# Redesigning a nanobody against a DUF4911 protein

The target is a DUF4911 domain-containing protein from Thermodesulfobacteriota.

Target sequence: MTNLPSDQNRCCRALYLRIAPARIGLLKFLLEGYDNLAVLSTDEARSGCVRLLVPRSRYQELMRFLTAIAGKLHA

Starting nanobody, numbered sequentially along the chain: QVQLVESGGGLVQAGGSLRLSCAASESIDSFKSIGWFRQAPGPEREFVATIFRGGVLSYYRNSVKGRFTISRDNAKNTVYLQMNNMKPEDTAVYYCAAITRPGGVEEDNVRYWGQGTQVTVSS

Here is the predicted structure of the unmutated complex.
Amino acid sequence: MTNLPSDQNRCCRALYLRIAPARIGLLKFLLEGYDNLAVLSTDEARSGCVRLLVPRSRYQELMRFLTAIAGKLHA
Amino acid sequence: QVQLVESGGGLVQAGGSLRLSCAASESIDSFKSIGWFRQAPGPEREFVATIFRGGVLSYYRNSVKGRFTISRDNAKNTVYLQMNNMKPEDTAVYYCAAITRPGGVEEDNVRYWGQGTQVTVSS
Repeated sequence: MTNLPSDQNRCCRALYLRIAPARIGLLKFLLEGYDNLAVLSTDEARSGCVRLLVPRSRYQELMRFLTAIAGKLHA
Repeated sequence: QVQLVESGGGLVQAGGSLRLSCAASESIDSFKSIGWFRQAPGPEREFVATIFRGGVLSYYRNSVKGRFTISRDNAKNTVYLQMNNMKPEDTAVYYCAAITRPGGVEEDNVRYWGQGTQVTVSS
């Protein structure tokens, strides 16, 4: 068994975000409600460091989505 | 007309730290995001980090995650880039960049640019 990266690394892009830790769940919920646009995993939950894995073809859609919802994450 | 004024650039040894500031002439919540690009010797400016409206969410170039932190002070209309554990490859002119419409953090999506501040990391 080798520890090769998943096939997602060849067709996907990882975005490294920082978010208020209390809002991680809301971000995950919003992503899931938007056609599971990206897969969220936590790198370090206490500091709010998260990774979004998104197909390269959907990167611009994800960025438009993040820009649109950023205000909701504040509230 | 929005003005962005960078400060805090200079010479730092590898492993050192530097903090950049970007003062905006209007409220930074008027932008969709505001952040930093950099240009080393070569043809293009590359994205470094941005903080989205509301200040809750920020996004980082992969090569700087964990080393750089973007933050803001709304009362001062100022965005900061804290750069730790700096490496020679971080040497570049750093530009403050404001994005006013939804979309990616591509150079051609930037609406307002600062004049740039030189950062040099020596070995």

Every structure here is a model, and every verdict on binding comes from calculation rather than measurement.

## Ser58Gln and Gly103Val

What do larger side chains do in the nanobody's CDR2 and CDR3 loops? Ser58, in CDR2, hydrogen-bonds to the backbone of target Arg18. Gly103, in CDR3, only grazes a target helix.

Prediction: The candidate ranks worse than the start. Gln58 keeps the backbone pairing but loses serine's additional hydrogen bond. Val103's backbone bonds to target Thr67, while its neighbors lose contact with target Gln60 and Arg64. Either replacement could be responsible.

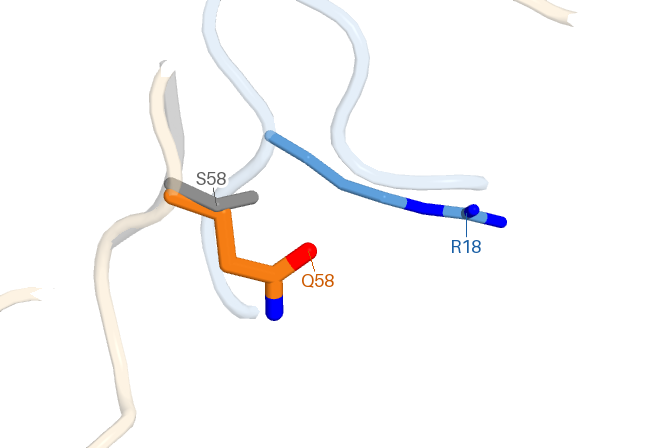
Ser58Gln beside target Arg18, with the old side chain gray, the new one orange and target residues blue. Dashes in these pictures mark polar contacts in a single prediction; the description keeps to bonds found in a majority of the models.

## Lys32Leu and Leu57Ile

How does the nanobody fare with one charge removed and a leucine reshaped? Lys32, in CDR1, rests against target Thr67. Leu57, in CDR2, touches target Leu17, Ile19, Leu66 and Leu73.

Prediction: This pair ranks higher and becomes the best design so far. Leu32 still meets target Thr67, and Ile57 keeps its partners except Leu66. Leucine may suit the helix surface better than charged lysine, though the contacts show no clear gain.

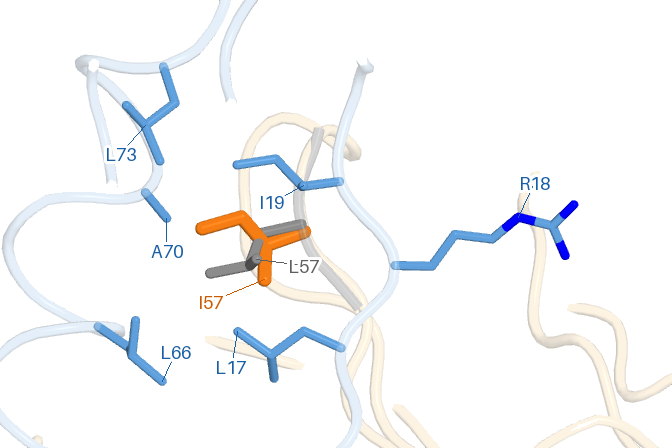
Leu57Ile among target Leu17, Ile19, Leu66 and Leu73.

## Phe52Ser and Ser58Gly

What if two CDR2 side chains shrink? Phe52 lies against target Leu66, Thr67 and Ala70, while Ser58 pairs backbones with target Arg18.

Prediction: The candidate ranks far lower, and the model cannot place it reliably. Losing the ring probably sacrifices nonpolar packing, and glycine may loosen the strand.

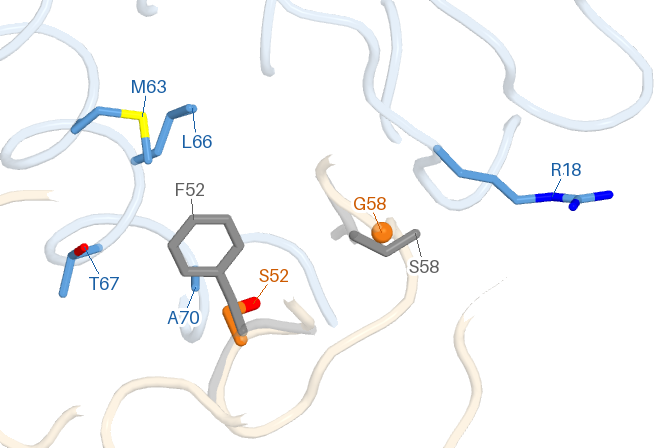
Phe52Ser and Ser58Gly laid onto the earlier pose, near target Arg18, Leu66 and Thr67.

## Val56Tyr and Tyr59Ile

What happens when CDR2 gains a ring in one place and loses one in another? Val56 touches target Leu73 and His74 and pairs backbones with Ala20. The nanobody's Tyr59 contacts target Leu15, Leu17 and Met63 and hydrogen-bonds to the target's own Tyr59.

Prediction: Together they are predicted to improve binding, and both carry forward. Tyr56 keeps target Leu73 and His74 but drops the Ala20 bond, while Ile59 stays against target Leu15 and Leu17. Nanobody Ile57 now reaches target Leu66, and CDR3 gains backbone hydrogen bonds to target Tyr59 and Gln60. The smaller residue at 59 may let CDR3 settle closer.

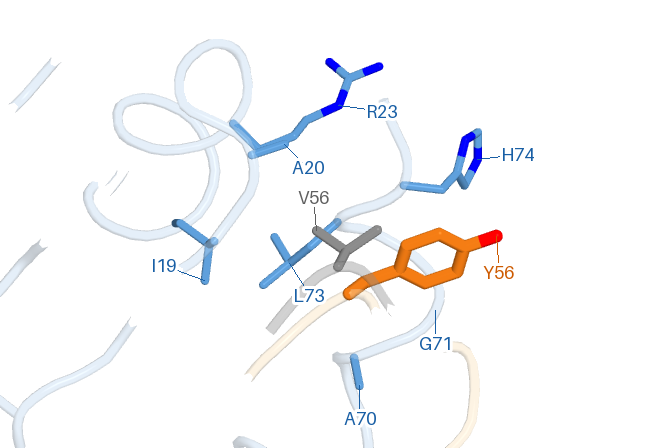
Val56Tyr near target Ala20, Leu73 and His74.

## Glu106Asn

How does a neutral amide compare with an acid in CDR3? Glu106 forms a salt bridge with target Arg13, and both touches and hydrogen-bonds to target Tyr59.

Prediction: Asn106 makes a far poorer predicted binder, with no dependable binding geometry. Shorter and uncharged, it cannot reproduce the salt bridge, which likely explains the drop.

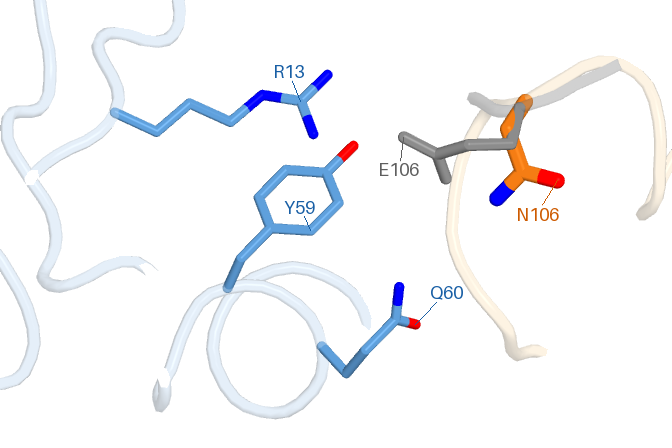
Glu106Asn laid onto the earlier pose, beside target Arg13 and Tyr59.

## Tyr56Val and Ser58Thr

What do two beta-branched residues do in CDR2? Tyr56 leans on target Leu73 and His74, and Ser58 pairs with the backbone of target Arg18.

Prediction: The calculation strongly disfavors the pair and leaves its placement uncertain. Valine may cover too little of the helix end, or threonine's methyl group may crowd the strand.

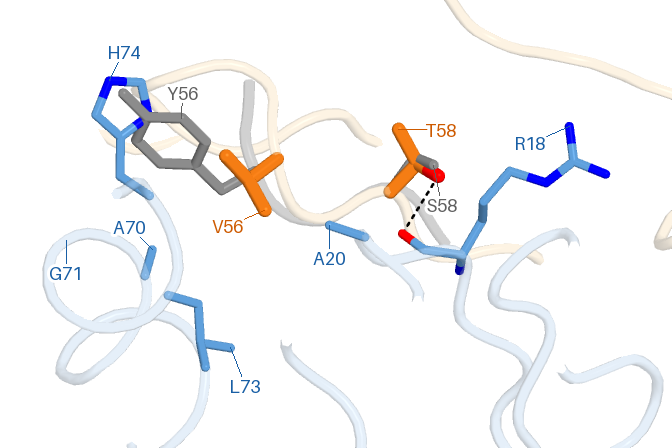
Tyr56Val and Ser58Thr near target Arg18, Leu73 and His74.

## Phe52Thr

What does threonine alone do at nanobody position 52? Phe52 covers target Met63, Leu66 and Thr67 along the helix.

Prediction: Thr52 ranks far worse. It reaches only target Ala70, while nanobody Leu32 loses target Thr67 and Tyr56 loses target Leu73. This single replacement suggests that the large nonpolar ring both covers the helix and steadies neighboring contacts.

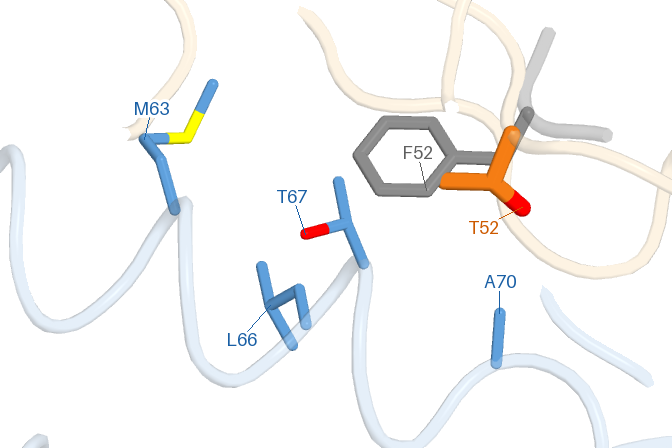
Phe52Thr beside target Met63, Leu66, Thr67 and Ala70.

## Leu32Tyr and Gly103Ala

How does added bulk in CDR1 and CDR3 play out? Leu32 touches target Thr67, and Gly103's backbone hydrogen-bonds to target Gln60.

Prediction: The candidate ranks much lower, and no trustworthy complex emerges. Tyrosine may fit poorly against the helix, or CDR3 may need glycine's flexibility.

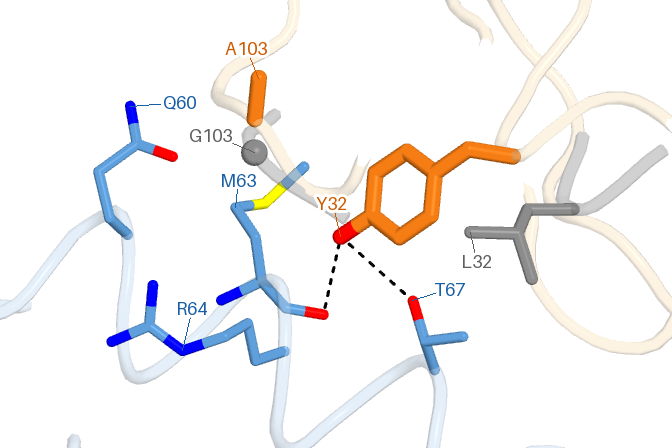
Leu32Tyr and Gly103Ala near target Gln60 and Thr67.

## Tyr56Val and Gly104Ile

What if bulk shifts from CDR2 to CDR3? Tyr56 contacts target Leu73 and His74, while Gly104 only brushes target Tyr59, Gln60 and Met63.

Prediction: The combination is predicted to impair binding greatly. Val56 keeps both partners and adds target Ile19, and Ile104 meets target Gln60 and Met63. However, CDR3 loses backbone bonds to target Tyr59 and Gln60, and Ile57 loses target Leu66. The new packing may come at the cost of loop position.

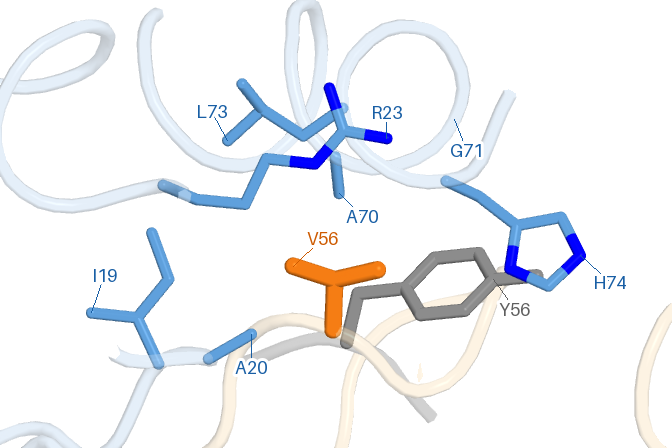
Tyr56Val near target Ile19, Leu73 and His74.

## Ser58Leu and Ile59Phe

How do larger hydrophobic residues sit along the CDR2 strand? Ser58 pairs backbones with target Arg18, and Ile59 nestles against target Leu15 and Leu17.

Prediction: This candidate is heavily disfavored, and its orientation on the target is unresolved. Extra bulk may disturb the strand pairing, although neither replacement can be singled out.

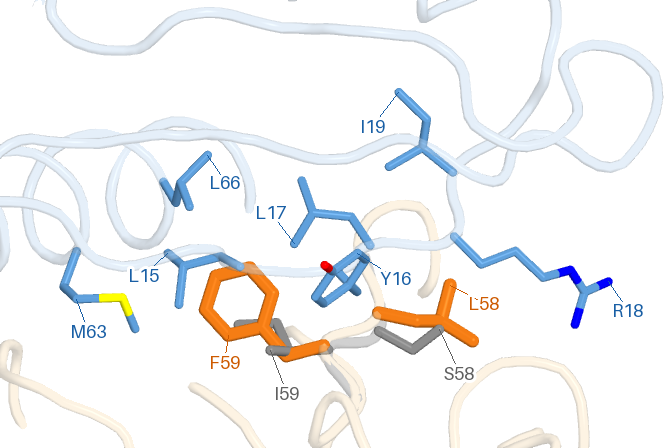
Ser58Leu and Ile59Phe near target Leu15, Leu17 and Arg18.

## Leu32Tyr and Ser58Trp

What do aromatic rings bring to these nanobody positions? Leu32 sits against target Thr67, and Ser58 shares a backbone hydrogen bond with target Arg18.

Prediction: The result is a much poorer predicted binder. Trp58 lies against target Arg18 without that bond, and Tyr32 only skims target Met63. Phe52 also loses target Leu66 and Thr67, suggesting that the nanobody has shifted on the helix.

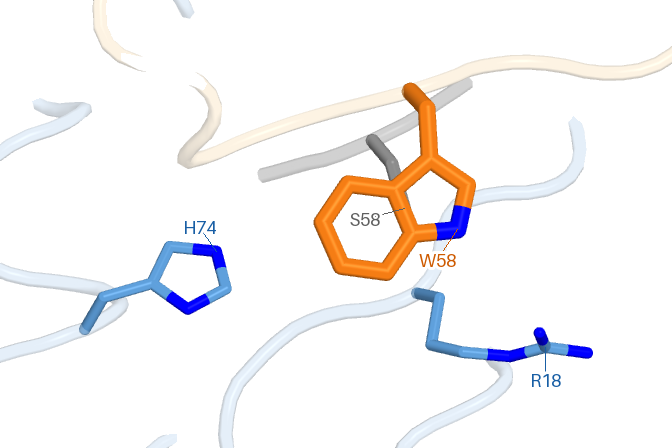
Ser58Trp with target Arg18 and His74.

## Ile59Val

What difference does one carbon make in CDR2? Ile59 contacts target Leu15 and Leu17.

Prediction: Val59 ranks far lower. It touches the same leucines, though nearby Ile57 loses target Leu66. Isoleucine may fill the space more snugly, but the contacts do little to explain so large a drop.

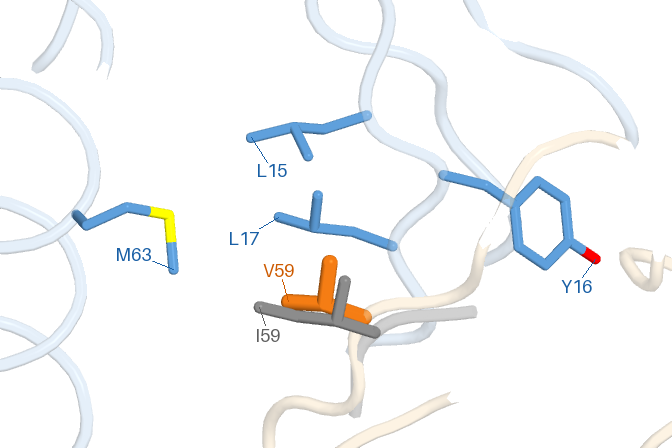
Ile59Val beside target Leu15, Leu17 and Met63.

## Leu32Thr and Phe52Asn

How do polar nanobody residues fare against the helix? Leu32 touches target Thr67, and Phe52 spans target Met63, Leu66 and Thr67.

Prediction: The calculation strongly disfavors them. Thr32 keeps its contact, but Asn52 only grazes target Ala70, and Tyr56 loses target Leu73. The resemblance to Phe52Thr points to the missing ring as a likely cause.

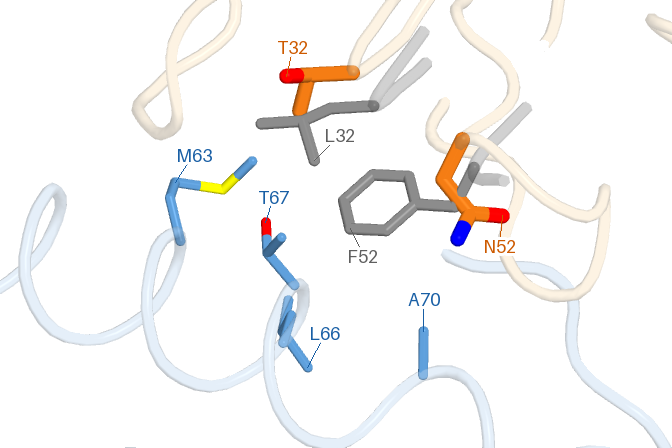
Leu32Thr and Phe52Asn near target Met63, Leu66, Thr67 and Ala70.

## Leu32Ile and Ser58Ala

What follows from two conservative replacements in the nanobody? Leu32 meets target Thr67, and Ser58 pairs backbones with target Arg18.

Prediction: The pair ranks worse. Both contacts survive, while Ile57 trades target Leu66 for Ile69. A small shift in packing is possible, but the cause is unclear.

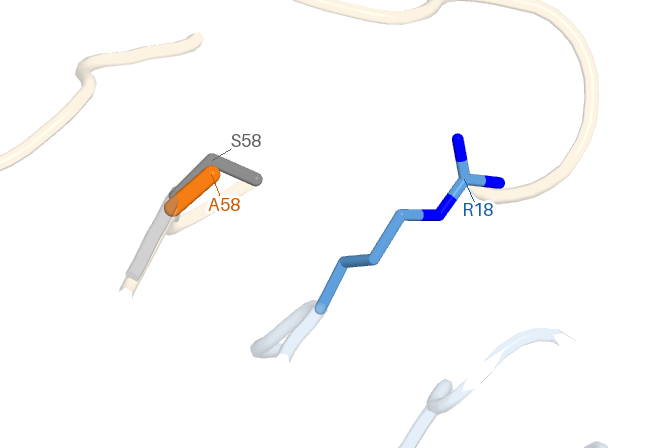
Ser58Ala beside target Arg18.

## Asn109Asp

What does an added negative charge do in CDR3? Asn109 has no lasting contact with the target.

Prediction: Asp109 is favored by the calculation and joins the best design so far. It hydrogen-bonds to target Tyr59, plausibly because a carboxylate is a strong acceptor for the tyrosine hydroxyl. Nanobody Val105 gains contact with target Leu15 and Tyr59, and Pro102 with target Met63. These gains appear to outweigh lost contacts with target Ile19 and Gln60.

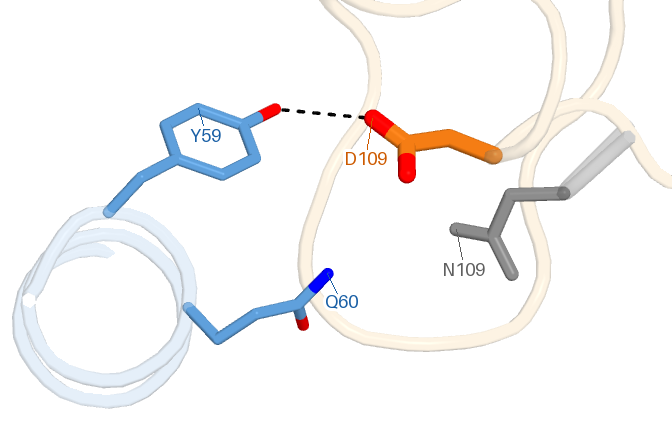
Asn109Asp near target Tyr59 and Gln60.

## Glu106Leu

How does a hydrophobic residue compare with this CDR3 acid? Glu106 lies against target Arg13 and Tyr59, forming a salt bridge with the arginine.

Prediction: Leu106 is predicted to impair binding severely. It keeps contact with target Tyr59, but the salt bridge disappears, as does Val105's backbone bond to that tyrosine. With asparagine also disfavored, negative charge looks important here.

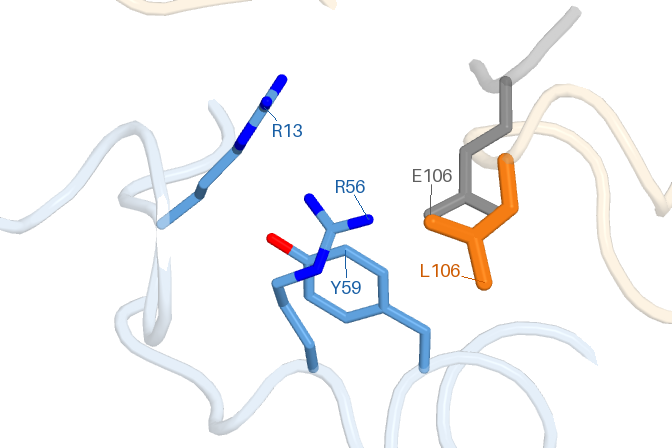
Glu106Leu near target Arg13 and Tyr59.

## Pro102Glu and Gly103Gln

What do long polar side chains do in this stretch of CDR3? Pro102 touches target Met63 and Arg64, while Gly103 makes only glancing contact.

Prediction: The candidate ranks lower. Glu102 meets target Arg64 and Thr67 without forming a salt bridge, and Gln103 hardly engages. Val105 and Glu106 both lose packing against target Tyr59, so proline and glycine may help shape the loop.

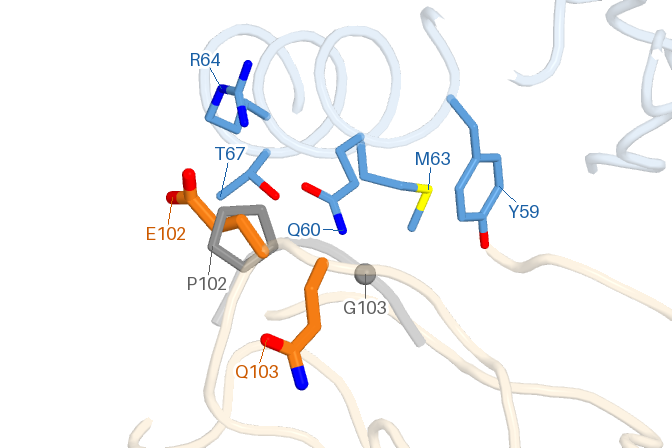
Pro102Glu and Gly103Gln near target Tyr59, Met63, Arg64 and Thr67.

## The final design

The best design overall carries Lys32Leu, Val56Tyr, Leu57Ile, Tyr59Ile and Asn109Asp. It ranks far better than the start, and its interface is modelled with confidence.

Final sequence: QVQLVESGGGLVQAGGSLRLSCAASESIDSFLSIGWFRQAPGPEREFVATIFRGGYISIYRNSVKGRFTISRDNAKNTVYLQMNNMKPEDTAVYYCAAITRPGGVEEDDVRYWGQGTQVTVSS

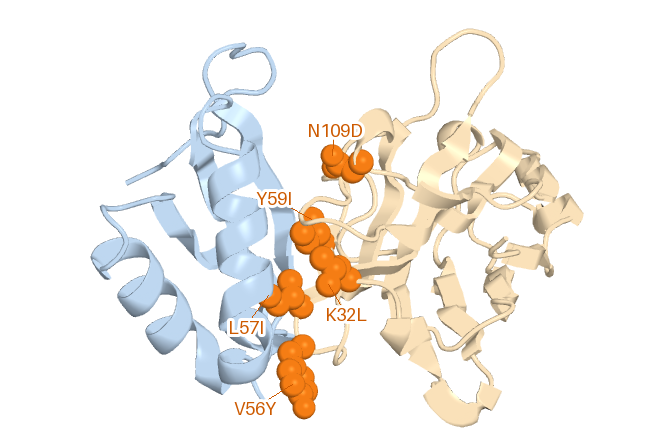
The final complex, with the target pale blue, the nanobody pale orange and side chains that differ from the start as orange spheres.

## What this target wants

The predictions favor nonpolar coverage of the target's helix and adjacent strand. Nanobody Phe52 covers target Met63, Leu66 and Thr67, and Ile59 meets target Leu17. Leu32 against target Thr67, Tyr56 by target Leu73 and His74, and Ile57 between strand and helix complete the patch, though these three were never tested singly.

Along the strand, nanobody Ser58 and Tyr60 pair backbones with target Arg18 and Tyr16, and framework Lys65 forms a salt bridge with target Asp43. In CDR3, the calculations favor acids: Glu106 for target Arg13 and Asp109 for target Tyr59, with Val105 alongside.

They argue against small polar residues at nanobody position 52, valine at 59 and neutral residues at 106. Replacing Ser58 or altering Pro102, Gly103 or Gly104 also looks risky, although those changes always came paired with another.